# Minibinder edits against a nematode DUF3105 domain-containing protein

Target, a DUF3105 domain-containing protein from Nematoda: FRGNHRPNWARYGEYLYVPEQRWLHNLEHGAIILLYHPCVNQAELNRLRSIVANCLYRHVITPYNKLSETRPLALVSWGSKLEMNFVDVQTAVSFIKTHARIAPEDISRDGIYDDYLIHAARIVSDEMDSGICSSFIQ

Starting binder: DDDEELWAILREYLELLNSGEGEVEVIRLPGRNGDPDADVAVLIRFPTDPIDRALRRLRERRRRRRQ

All structures and binding outcomes here are computational predictions, and none has been measured in an assay.

## L10S, L14A and T48F

Against the starting design, the first template, this variant underperforms in silico by a wide margin. In the binder's first helix, L10 rests on target L24, H25 and W78, and L14 on target E20 and L24. Serine only grazes L24, and alanine keeps just E20. In the second helix, F48 lies more fully against target W78 and G79 than threonine does. Stripping nonpolar cover from L24 and its neighbours probably explains the decline, though no edit is tested alone.

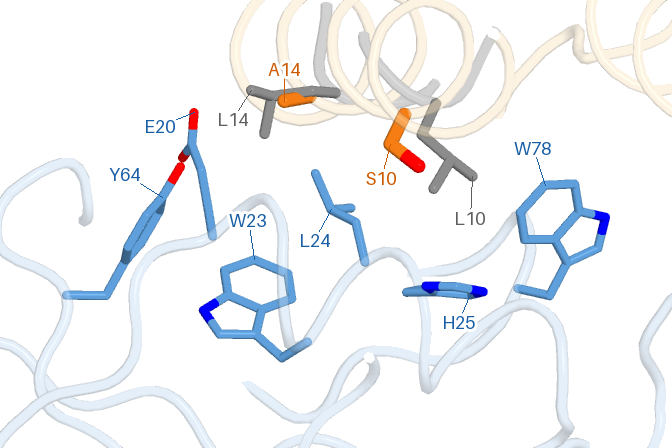
L10S and L14A near target E20, L24, H25 and W78, with old side chains in gray, new ones in orange and target residues in blue. The close-ups each come from a single predicted structure, whose polar contacts are dashed; the description keeps to bonds found in a majority of the models.

## R45N

Computed binding is essentially unchanged. On the binder's second strand, arginine only brushes target G79 and S80, while asparagine hydrogen-bonds to S80. The new bond brings no evident benefit, and the template stays.

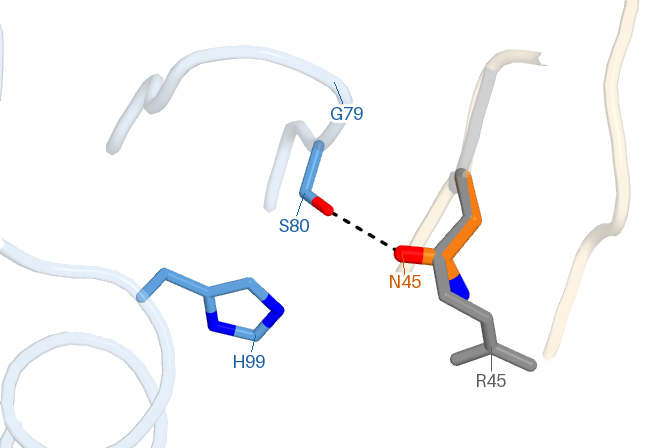
R45N beside target G79 and S80.

## R65L

The predicted effect is neutral, so the edit is not kept. Near the end of the binder's second helix, R65 grazes target N4, and leucine makes no lasting contact. So marginal a contact appears dispensable.

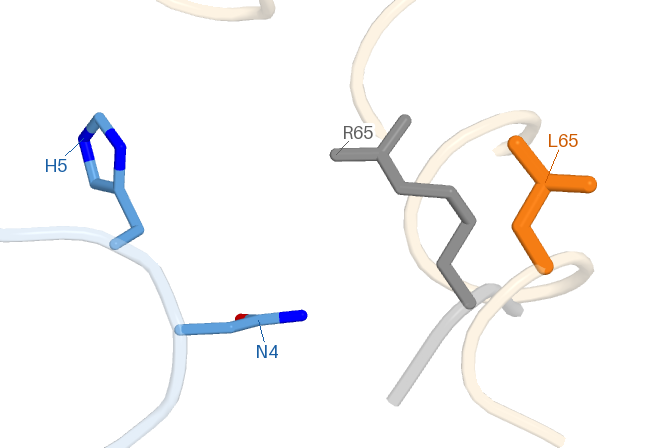
R65L near target N4 and H5.

## R59Y

This variant performs on a par with the template in silico and is set aside. R59, in the second helix, hydrogen-bonds to the backbone of target P104 and leans on E105. Tyrosine keeps the E105 contact but lies against target E28 and bonds to it instead. One polar anchor seems to substitute for another.

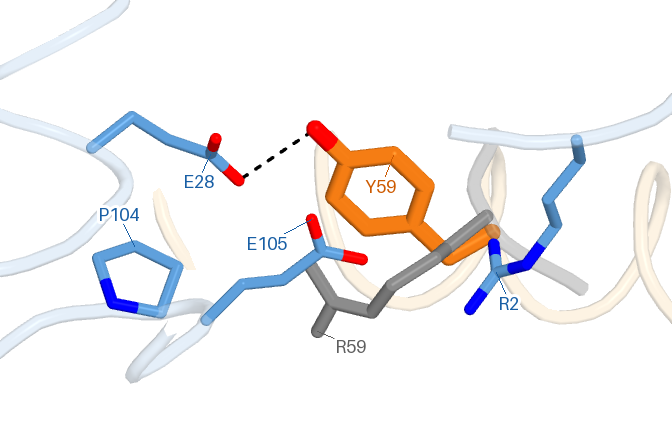
R59Y among target E28, P104 and E105.

## R66S

Computed binding again holds level, leaving the template as it is. At the binder's tail, serine gives up arginine's faint contact with target H5, which apparently contributes little.

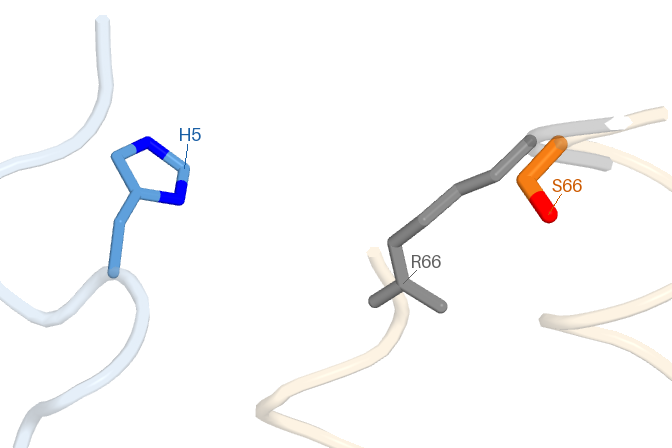
R66S near target H5.

## G20N

The modelled interface improves, and this variant becomes the template. Glycine, in the loop after the binder's first helix, has no stable contact with the target. Asparagine hydrogen-bonds to target K81 and E83. Its amide can both donate and accept, which plausibly suits this oppositely charged pair. Binder Y13 also shifts away from target L24 and L27 toward G79, gaining a bond to the S80 backbone.

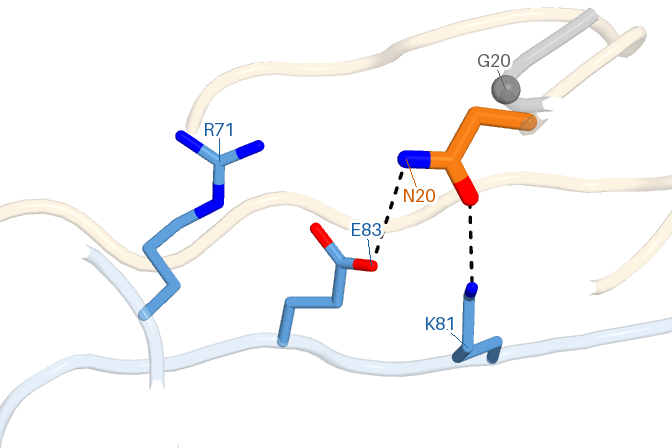
G20N beside target R71, K81 and E83.

## L6A

This edit is predicted to impair binding and is dropped. In the first helix, leucine lies against target H25, whereas alanine touches target R6 instead. Binder L10 also loses H25, and Y13 loses its bond to target S80. A methyl group is probably too short to hold this end of the helix against H25.

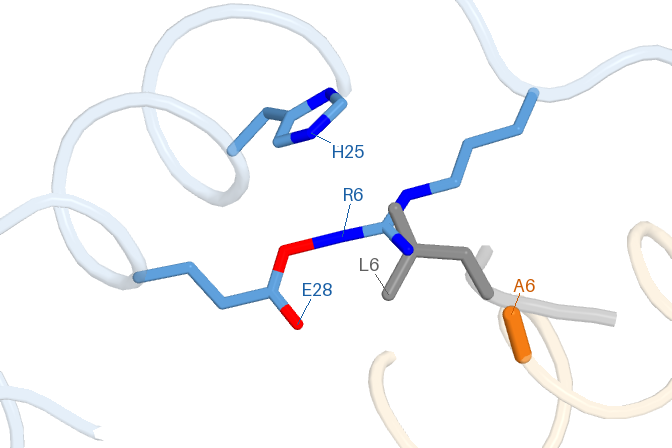
L6A near target R6, H25 and E28.

## N18E, V40T and V42L

Together these leave computed binding about where it was, and none is adopted. At the end of the first helix, E18 preserves asparagine's hydrogen bond to target Y64 and adds a salt bridge with K66. It also sits near the like-charged target E20, which may cancel the benefit. On the second strand, T40 remains peripheral, and L42 retains valine's contacts with target R71 and E83.

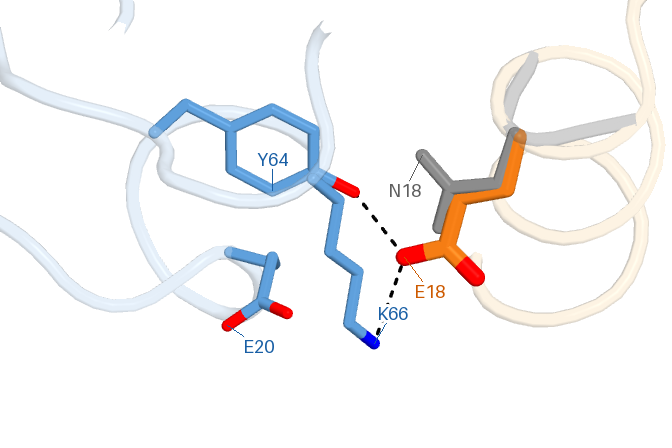
N18E among target E20, Y64 and K66.

## L17Y, N20H and L29A

The predicted effect is negative, and the template stands. In the first helix, tyrosine keeps leucine's contacts with target W23, V76 and K81 and reaches Y64, but binder N18 loses its bond to Y64. Histidine forfeits the loop's bonds to target K81 and E83. On the first strand, alanine gives up leucine's packing against target F86 and T91 and only grazes D88. Any of these losses could be responsible.

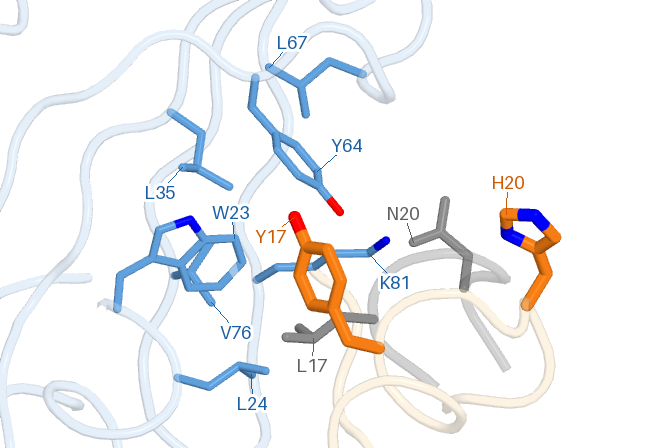
L17Y and N20H, with target W23, Y64, V76 and K81.

## L17V, N18L and N20K

Computed binding goes down sharply, so all three are discarded. The shorter V17 keeps its backbone bond to target K81 but no longer nestles against W23 and V76. L18 touches target Y64 and K66, yet its side chain cannot hydrogen-bond. K20 loses the bonds to target K81 and E83 and brings positive charge near R71. Poorer packing, lost bonds and repulsion may all contribute.

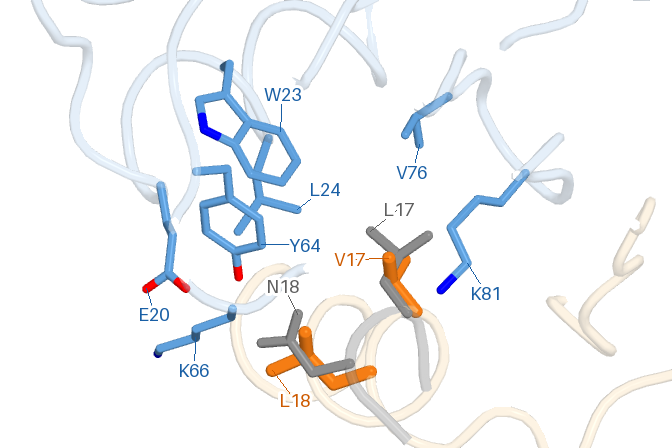
L17V and L18 from N18L, near target W23, Y64, K66, V76 and K81.

## V42L

On its own, this edit makes no appreciable difference in silico and is not retained. Either side chain rests on target R71, and the backbone pairing with target E83 persists. That pairing likely matters more than the extra carbon.

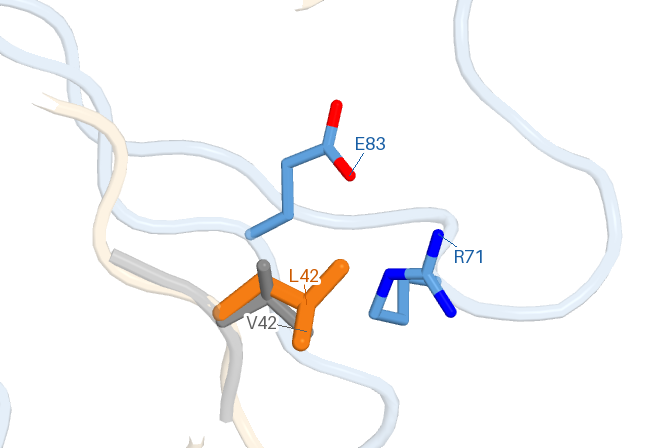
V42L beside target R71 and E83.

## L6F, V40S and L55V

The modelled interface deteriorates markedly, and the template is kept. F6 retains target H25 and spreads onto R6 and E28, while S40 stays at the fringe. In the second helix, L55 lies across target E28, W78 and P104, but valine reaches only P104. Binder N20 also loses its bond to target E83. Uncovering W78 is a plausible cause, although the bulky F6 may contribute too.

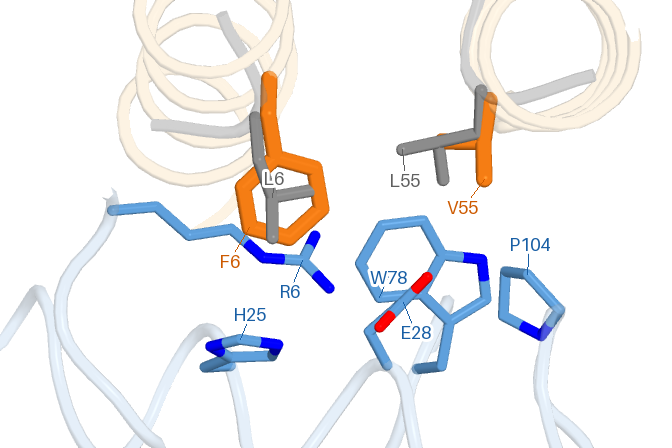
L55V and L6F, with target R6, H25, E28, W78 and P104.

## D1S, L17M and L55V

This combination underperforms the template in silico and is not carried forward. The binder's first residue makes no persistent contact in either form. M17 keeps leucine's partners and adds target Y64. V55 again misses target W78 and only skims E28 and P104. The repeated decline points toward L55V without isolating it.

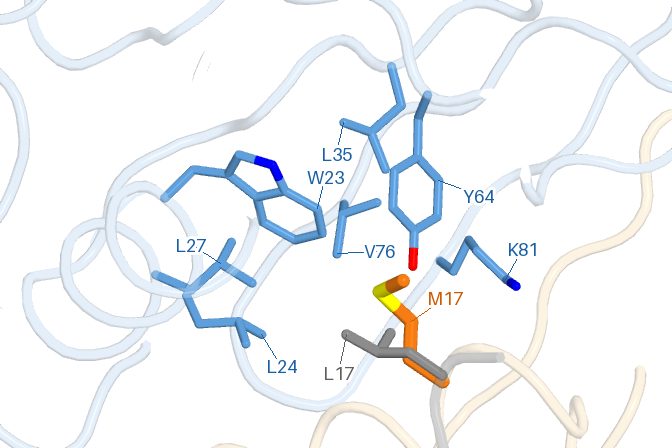
L17M among target W23, Y64, V76 and K81.

## V40T

The predicted effect is negligible, and valine stays. It only brushes target M84 and N85, and the similarly shaped threonine brushes N85. This strand position seems too peripheral for a hydroxyl to matter.

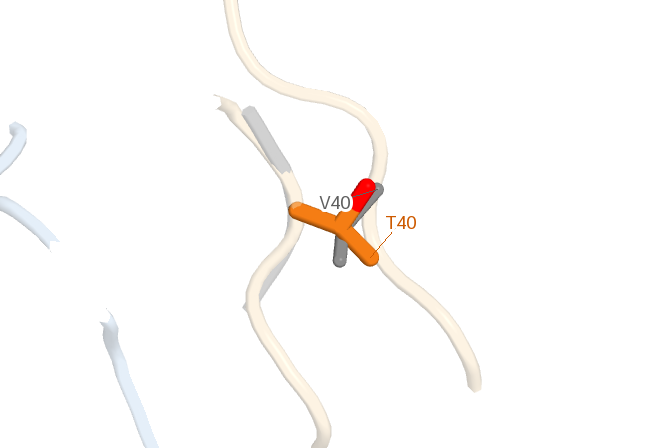
V40T, with no target residue close enough to be drawn.

## D3A

Computed binding is much the same, so the template keeps D3. At the start of the first helix, both residues touch target P7, suggesting that this contact does not need the carboxylate.

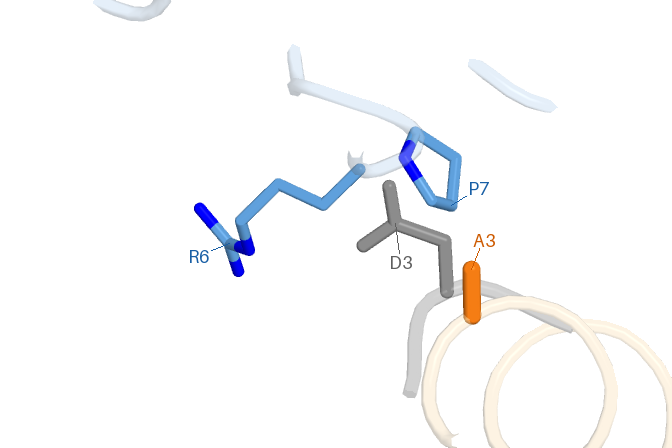
D3A near target R6 and P7.

## L6H, W7Y and D37P

These edits are predicted to improve binding, and all are kept. H6 maintains the packing against target H25 and adds a hydrogen bond to E28. Y7 keeps tryptophan's contact with target Q21 and gives up L24, but settles against P7 and bonds to its backbone. Binder position 37, in a loop, has no lasting target contact as either residue, though neighbouring A38 trades a bond to target N85 for packing on F86. Rings that both pack and hydrogen-bond may explain the gain, but no single edit can be credited.

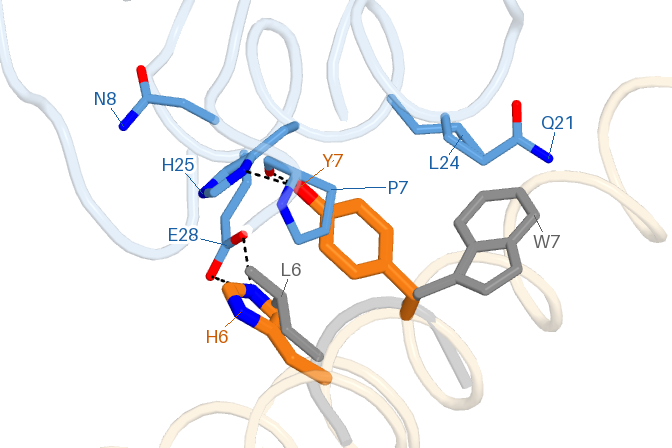
W7Y and L6H, with target P7, Q21, L24, H25 and E28.

## The resulting design

This last variant is the best overall, carrying L6H, W7Y, G20N and D37P. It far outperforms the starting design in silico, and its interface is predicted with confidence.

Final binder: DDDEEHYAILREYLELLNSNEGEVEVIRLPGRNGDPPADVAVLIRFPTDPIDRALRRLRERRRRRRQ

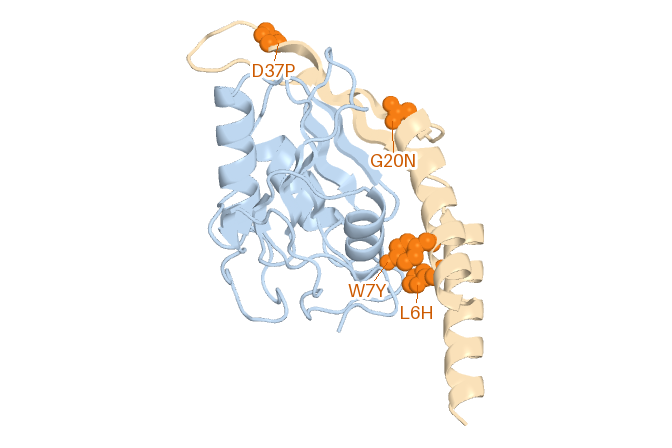
The whole final complex, with the target in pale blue, the binder in pale orange and side chains that differ from the start as orange spheres.

## What this target wants from a binder

The predictions favor leucine-sized nonpolar side chains at binder positions 10, 14, 17, 29 and 55, covering target L24, V76, W78 and F86. Variants that shrink them fare worse, though always with other edits present. Tyrosine and methionine at 17 also appear only in variants that underperform.

The clearest single predicted gain is asparagine at binder position 20, bonding to target K81 and E83. Histidine and lysine lose those bonds. At position 6, the predictions favor a side chain that reaches target H25 over alanine, with histidine also bonding to E28. That histidine does best in the company of Y7, which engages the target's P7 backbone.

The modelled interface also rests on backbone pairing of binder V42, I44 and F46 with target E83, K81 and G79, and on binder Y13 and D52 bonding around target W78. Apart from the tolerated V42L, these positions go untested. The substitutions tried alone at binder positions 3, 40, 45, 59, 65 and 66 change little.

Overall, the predictions favor preserving the leucine contacts and adding uncharged hydrogen-bonding groups around them, while avoiding shortened core side chains and positive charge near target R71.